# Changing a nanobody against ribosomal silencing factor RsfS

The target is ribosomal silencing factor RsfS from Bacillota.

Target sequence: MKETIDAQVKGILETLYDKKALNILAIPVGDKTVLADWFIVCSGRATPQVKALCDELEDKAAGFGLTLRRREGYAEARWIVLDYGDILVHIFHPEERQYYNMEHLWDTDNGTIRYSEQRDAELR

Starting nanobody, numbered sequentially along the chain: QVQLVESGGGLVQAGGSLRLSCAVSGRTSGGLAVGWFRQAPGKEREFVAGILPGSGRTYVADSAKGRFTISRDNAKNSVYLQMDSLKPEDTALYYCAAINPLLFYLRGNEKVVDYWGQGTQVTVSS

The two are predicted to dock like this:
């Protein structure tokens, strides 16, 4: 059975959260570009965690019905991109991420899922 | 609201050098990746070189590797393409391009480009 894109996004978000990724966002971009439907953005605390997040997601991706087209940035682990076609996953080192104004470059007020905030609010 | 203004194109003999400049202005332009594409007669527009915001990491297409260098001067909000050892096959219309950094890894696809410059002609004679 093929997973829907919403279920695939949820699977990615949960994988990242369970692996302790920081500041997880899912940004619907299908109305802004023909190149993808979703950007998923997160951070690791340091380069080893950035790599570990990438490794964990790659291990789980087939279970969501995702096929990796391309991976970039793994060796330096300051900005890893995982291209699953309709979903692009960005895993940042925090120092690299601070240079980008995500809300201004993309309309994050419209349909963006601020997943870390949602899940953190569910905890005691 | 980003504007890109190229300069520095012209006629040069094979083996020569040329430096293209791209002045980048407009709101939020500092957060964009900047690249150069070129279009030779009868061919599709192709990626030549690009530079990321923040880290300043550079990428150069295989056809230009070792001969072209991209750099940025943040104080002047300008990006430069230094082209050395020019060949007749480098003859093309060269475009400065601004790219959302979240799409930059797809840089081989011109659809990633949010803003184009007007283009500047580079002609390399034998």
């Amino acid at each position: 059975m093929k997973e829907t894109i919403d279920a695939q996004v949820k699977g990615i978000l949960e994988t990242l959260y369970d692996k302790k990724a920081l500041n997880i966002l899912a940004i619907p971009v299908g109305d802004k570009t023909v190149l993808a439907d979703w950007f998923i953005v997160c951070s690791g605390r340091a380069t080893p965690q950035v790599k570990a997040l990438c490794d964990e997601l790659e291990d789980k991706a087939a279970g969501f019905g995702l096929t990796l087209r391309r991976r970039e940035g793994y060796a330096e682990a300051r900005w890893i991109v995982l291209d699953y076609g309709d979903i692009l996953v960005h895993i940042f080192h925090p120092e690299e991420r601070q240079y980008y104004n995500m809300e201004h470059l993309w309309d994050t007020d419209n349909g963006t899922i601020r997943y870390s905030e949602q899940r953190d609010a569910e905890l005691r | 609201q980003v504007q890109l203004v190229e300069s520095g194109g012209g006629l040069v003999q094979a083996g020569g050098s040329l430096r293209l400049s791209c002045a980048v202005s407009g709101r939020t332009s500092g957060g964009l990746a900047v690249g150069w594409f070129r279009q030779a007669p009868g061919k599709e527009r192709e990626f030549v070189a690009g530079i990321l915001p923040g880290s300043g990491r550079t990428y150069v297409a295989d056809s230009a590797k070792g001969r072209f260098t991209i750099s940025r001067d943040n104080a002047k909000n300008s990006v430069y393409l230094q082209m050395d050892s020019l060949k007749p096959e480098d003859t093309a219309l060269y475009y400065c391009a601004a790219i959302n950094p979240l799409l930059f890894y797809l840089r081989g696809n011109e659809k990633v480009v949010d803003y184009w410059g007007q283009g500047t002609q580079v002609t390399v004679s034998s």

Every structure and every effect on binding described here is a computational prediction, not a measurement.

## Trial 1: S55Y

Binder S55, in CDR2, hydrogen-bonds to target E96. What consequence is S55Y predicted to have for binding?

Result: Predicted binding becomes stronger, and this variant becomes the parent, the design that subsequent changes build on.

The tyrosine gives up the hydrogen bond and only grazes target E96 and Y99. Elsewhere, binder Y105 trades a backbone hydrogen bond to target R70 for packing, and some contacts with target W106 disappear. These shifts do not clearly explain the gain.

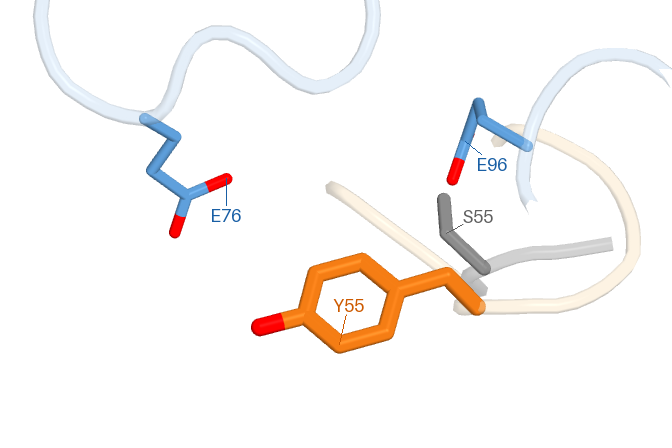
S55Y near target E76 and E96, with the old side chain gray, the new one orange and the target's residues blue. Throughout, dashed lines are the polar contacts of just the one model drawn; the text follows the consensus of the predictions, so the two can differ.

## Trial 2: L32I, P101K and Y105K

In the binder, L32 of CDR1 brushes target L105. In CDR3, P101 rests against target Y100 and L105, while Y105 lies across target R70, E72, V81 and D83. Would L32I, P101K and Y105K make predicted binding worse or better?

Result: Much worse. The parent stays.

The variant cannot be placed reliably on the target. Replacing two packed rings with flexible, charged lysines could be costly, but the three changes cannot be judged separately.

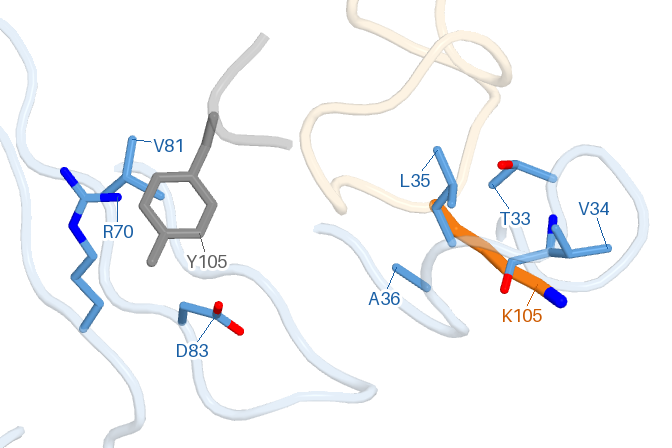
Y105K overlaid on the parent's pose, with target L35, R70, V81 and D83 among the residues drawn.

## Trial 3: N109L

Binder N109, in CDR3, makes only glancing contact with target L35. Is predicted binding gained or reduced with N109L?

Result: Sharply reduced, so the change is dropped.

No dependable binding pose emerges, which so slight a contact does not explain. The polar asparagine may help shape CDR3 in a way leucine cannot.

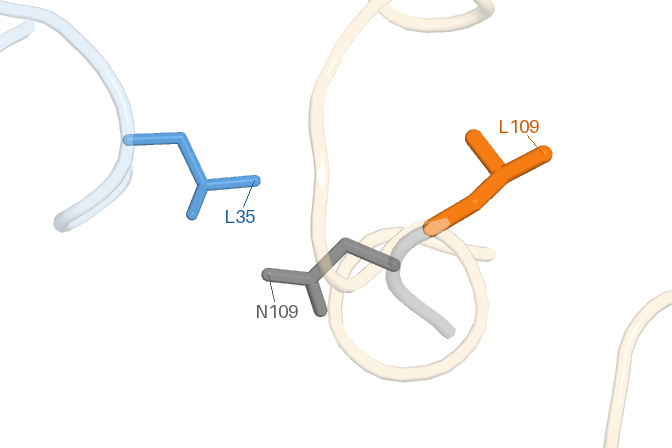
N109L beside target L35.

## Trial 4: G30E, P53S and L102K

Binder G30 in CDR1 has no consistent partner, and P53 in CDR2 leans on target Y100. Binder L102 in CDR3 nestles among target F39, H90, F92, M102 and W106, with a backbone hydrogen bond to H90. Is the G30E, P53S and L102K variant predicted to weaken or strengthen the association?

Result: It weakens it greatly, and the parent is retained.

The model cannot settle on a complex. Burying a lysine's charge in a largely hydrophobic pocket is a likely problem, though the other changes may contribute.

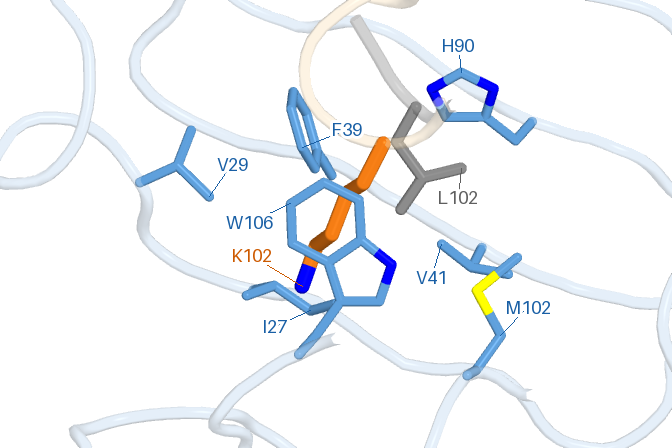
L102K superimposed on the parent's pose, near target F39, V41, H90, M102 and W106.

## Trial 5: G54S

Binder G54, in CDR2, skims target Y99. What does G54S do to predicted binding?

Result: Binding becomes weaker, and the parent keeps its glycine.

The serine sits against target Y99, and binder N100 and L103 regain contacts with target W106, but binder P101 loses its hold on target L105. With contacts both won and lost, the cause is unclear.

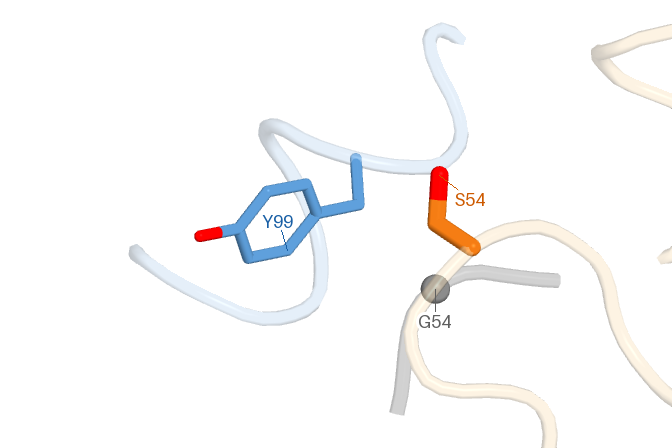
G54S next to target Y99.

## Trial 6: G54M, N100W and P101W

Binder G54 lies at the edge of target Y99. In CDR3, binder N100 meets target W106, and binder P101 meets target Y100 and L105. Hypothetically, would G54M, N100W and P101W make binding worse or better?

Result: Far worse in the prediction. None is kept.

There is no trustworthy pose to inspect. Two adjacent tryptophans may crowd this stretch of CDR3, and losing proline may loosen it, but no single change can be blamed.

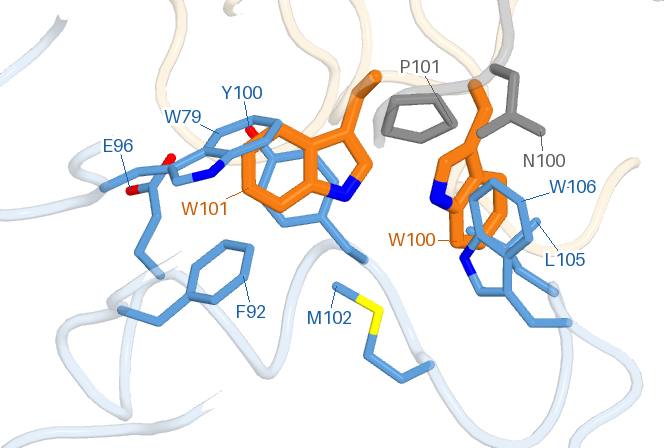
P101W and N100W overlaid on the parent's pose, near target W79, Y100, L105 and W106.

## Trial 7: L102M

Binder L102 occupies the pocket formed by target F39, H90, F92, M102 and W106. Does the model show binding gained or reduced with L102M?

Result: Neither; it is about the same, and leucine stays.

Methionine keeps the backbone hydrogen bond to target H90 and the pocket contacts except F92. Binder Y55 adds a hydrogen bond to target R78, and binder L103 reaches target W106. A nonpolar side chain of similar size seems to serve about equally well.

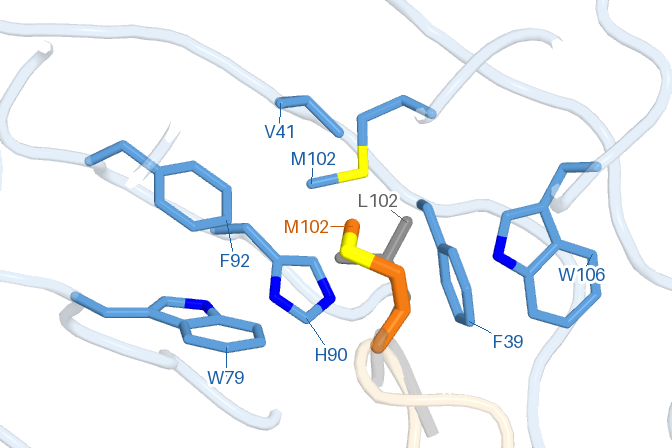
L102M among target F39, H90, F92, M102 and W106.

## Trial 8: L106Y

Binder L106, in CDR3, rests against target L35. Is L106Y expected to weaken or strengthen the association?

Result: It strengthens it greatly, and this variant is the new parent.

Tyrosine keeps target L35 and also reaches F39 and L88, so its broad ring probably covers this hydrophobic patch more fully. Binder L103 lets go of target L35, while binder P101 gains target W79. Binder Y55 now lies against target R78 and forms a backbone hydrogen bond with target E96.

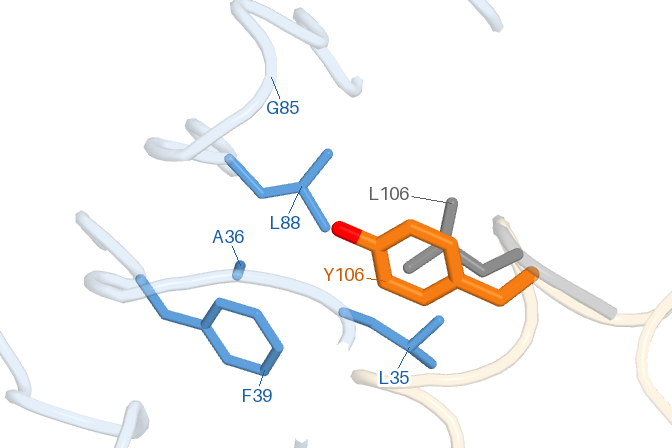
L106Y with target L35, A36, F39, G85 and L88.

## Trial 9: N100L, N109F and V112Y

In this parent's CDR3, N100 contacts target L105, while N109 and V112 just reach target L35. What consequence do N100L, N109F and V112Y have for modelled binding?

Result: Binding becomes much weaker. All three are discarded.

The variant's placement is too uncertain to read contacts from. As in trial 3, binder N109 gives way to a hydrophobic residue, which makes it a suspect without clearing the other two changes.

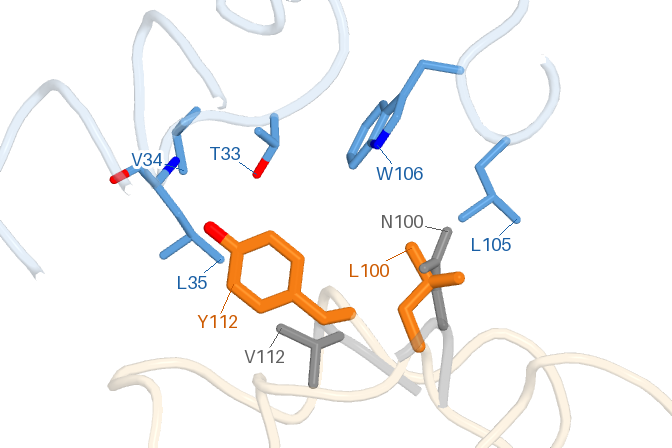
N100L and V112Y superimposed on the parent's pose, near target L35, L105 and W106.

## Trial 10: G30W

Binder G30, in CDR1, makes no lasting contact with the target. Would G30W make predicted binding worse or better?

Result: Neither, to any clear degree. The parent stands.

The tryptophan settles against target Y99. There is evidently room for a large ring, but this added contact alone brings no clear benefit.

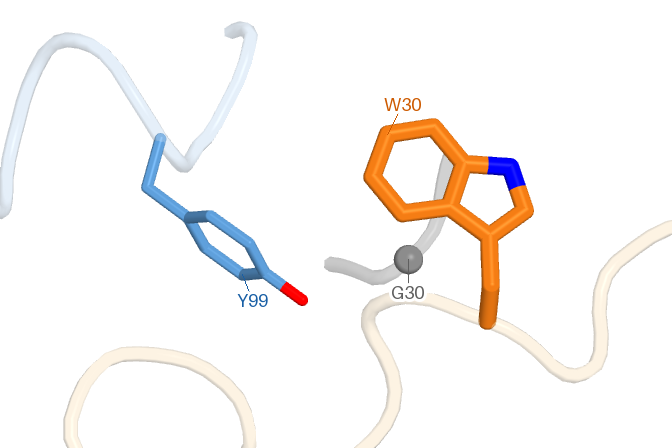
G30W beside target Y99.

## Trial 11: Y59F

Binder Y59, in CDR2, only grazes target E72. Is computed binding gained or reduced with Y59F?

Result: Neither; it is essentially unchanged, and tyrosine stays.

Phenylalanine makes the same faint contact, suggesting that the hydroxyl contributes little.

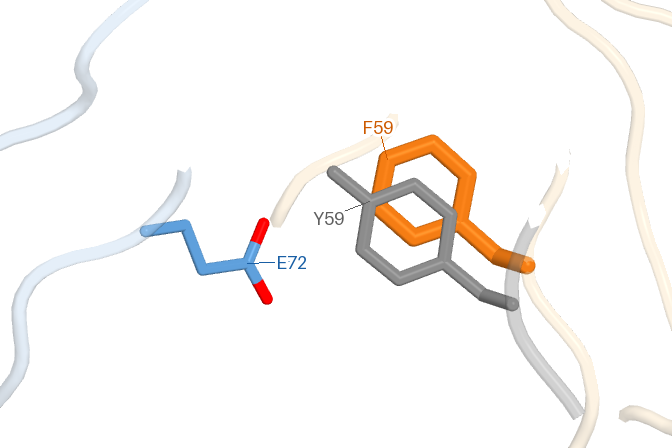
Y59F near target E72.

## Trial 12: G31S, L102F and Y106K

Binder G31, in CDR1, brushes target Y99 and Y100. Binder L102 sits among target F39, H90, M102 and W106, and binder Y106 covers target L35, F39 and L88. Do G31S, L102F and Y106K weaken or strengthen the predicted association?

Result: They weaken it, so the parent is retained.

The serine grazes target L105. The phenylalanine adds target F92, Y100 and L105 and a backbone hydrogen bond to H90, but loses W106, as does binder L103. The lysine forms a salt bridge with target D83 and leaves the hydrophobic patch, although binder K111 and V112 move against target L35. Given trial 8, losing the tyrosine is a plausible cause, but it is not isolated here.

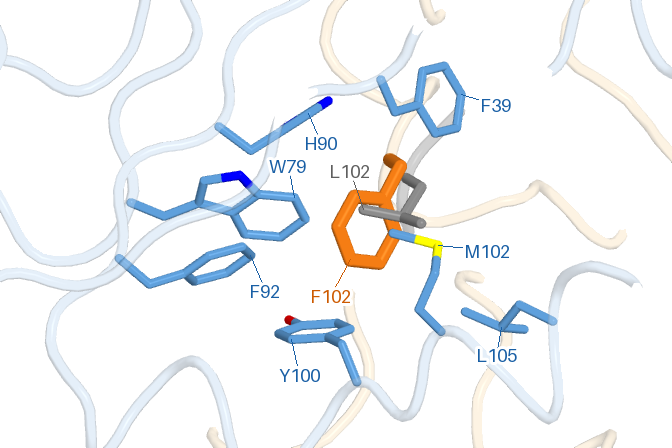
L102F with target F39, H90, F92, Y100, M102 and L105 among the residues drawn.

## Trial 13: G54W

Binder G54 now lightly contacts target E96 and Y99. What effect is G54W predicted to have on binding?

Result: Essentially none, and the change is not kept.

Tryptophan lies against target Y99 and hydrogen-bonds to its backbone, while binder Y55 loses its backbone hydrogen bond with target E96. The gains and the loss may cancel.

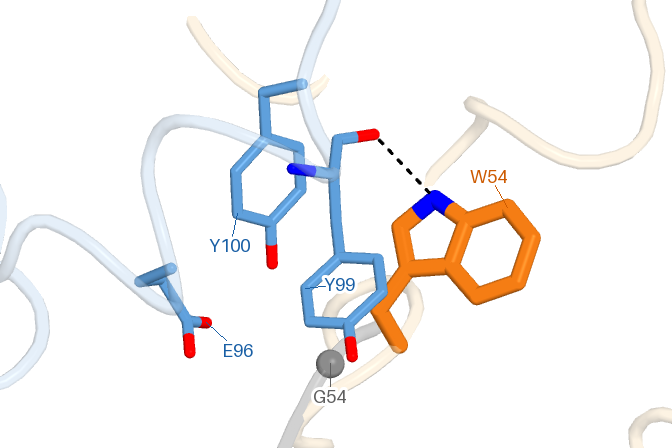
G54W near target E96, Y99 and Y100.

## Trial 14: G30W, G31D and G54S

Binder G30 has no regular partner, G31 skims target Y99 and Y100, and G54 skims target E96 and Y99. Would G30W, G31D and G54S make modelled binding worse or better?

Result: Better. All three carry forward in the new parent.

Binder W30 makes a backbone hydrogen bond with target Y99, and binder D31 lightly touches target Y99, Y100, H104 and L105. Binder S54 hydrogen-bonds to target E96 as binder Y55 loses its own bond there, and both S54 and binder P53 press against target Y99.

G30W alone was neutral, G54S alone hurt an earlier parent, and G31D has no separate test. The benefit may therefore depend on the combination or on the parent, and no one change earns the credit.

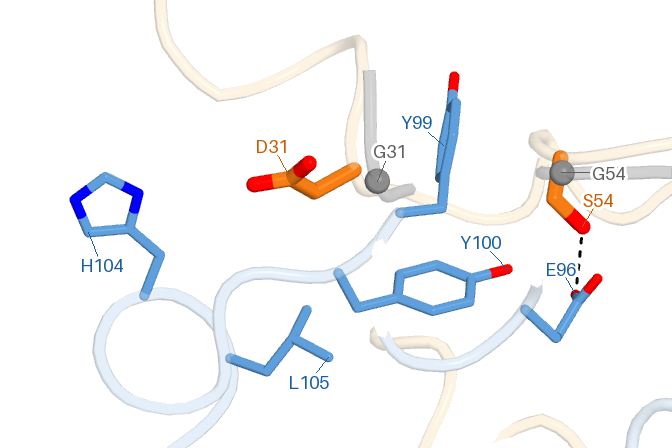
G54S and G31D with target E96, Y99, Y100, H104 and L105.

## Trial 15: Y105H

Binder Y105 lies across target R70, E72, V81, D83 and L88, and hydrogen-bonds to D83. Is predicted binding gained or reduced with Y105H?

Result: Greatly reduced. Tyrosine stays.

The model finds no convincing way to dock the variant. Histidine is shorter and more polar, so it probably cannot both cover this surface and reach target D83.

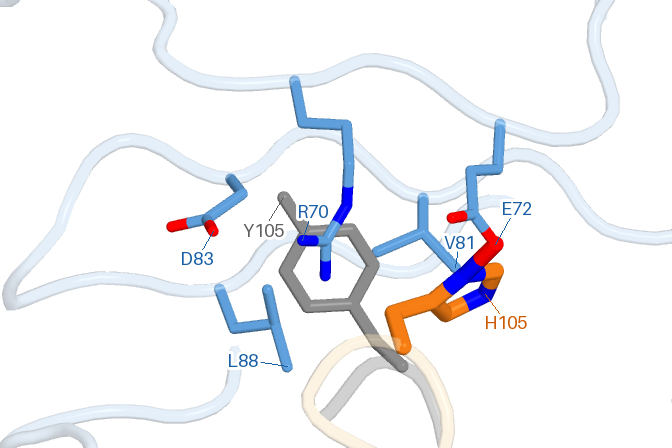
Y105H with target R70, E72, V81, D83 and L88.

## The resulting design

The best design comes from trial 14 and carries G30W, G31D, G54S, S55Y and L106Y. It is predicted to bind far better than the starting nanobody, with a confidently modelled interface.

Final sequence: QVQLVESGGGLVQAGGSLRLSCAVSGRTSWDLAVGWFRQAPGKEREFVAGILPSYGRTYVADSAKGRFTISRDNAKNSVYLQMDSLKPEDTALYYCAAINPLLFYYRGNEKVVDYWGQGTQVTVSS

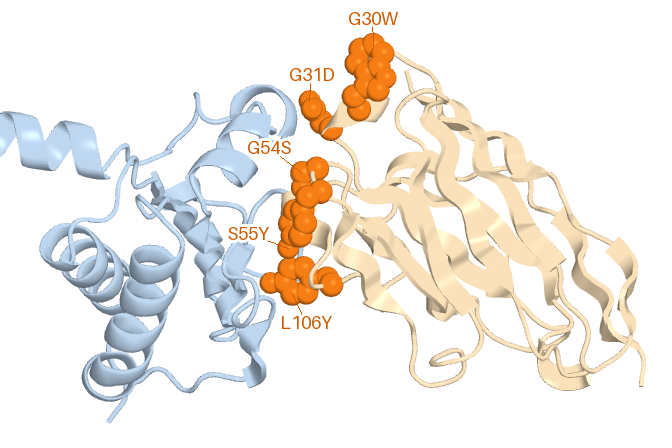
The whole final complex, with the target pale blue, the binder pale orange and the side chains that differ from the start as orange spheres.

## What RsfS wants from a binder

The predictions favor a CDR3 that covers the target's hydrophobic surface. Binder position 102 suits a medium-sized nonpolar residue, leucine or methionine, against target F39, H90, M102 and W106. Tyrosine is favored at binder position 106, over target L35, F39 and L88, and at 105, where it spans target R70 to L88 contacts and hydrogen-bonds to D83. Binder P101 and L103 add packing, and binder R107 forms a salt bridge with target E72, though its value is untested.

In CDR1 and CDR2, the predictions favor Y55 against target R78, and W30, D31 and S54 as a set around target E96 and Y99. Extra bulk alone at binder position 30 or 54 brings no clear gain.

The clearest things to avoid in the binder are histidine at 105 and leucine in place of N109. Lysines at the packed CDR3 positions and bulky replacements for N100 and P101 also fare poorly in the predictions, though those appear only alongside other changes.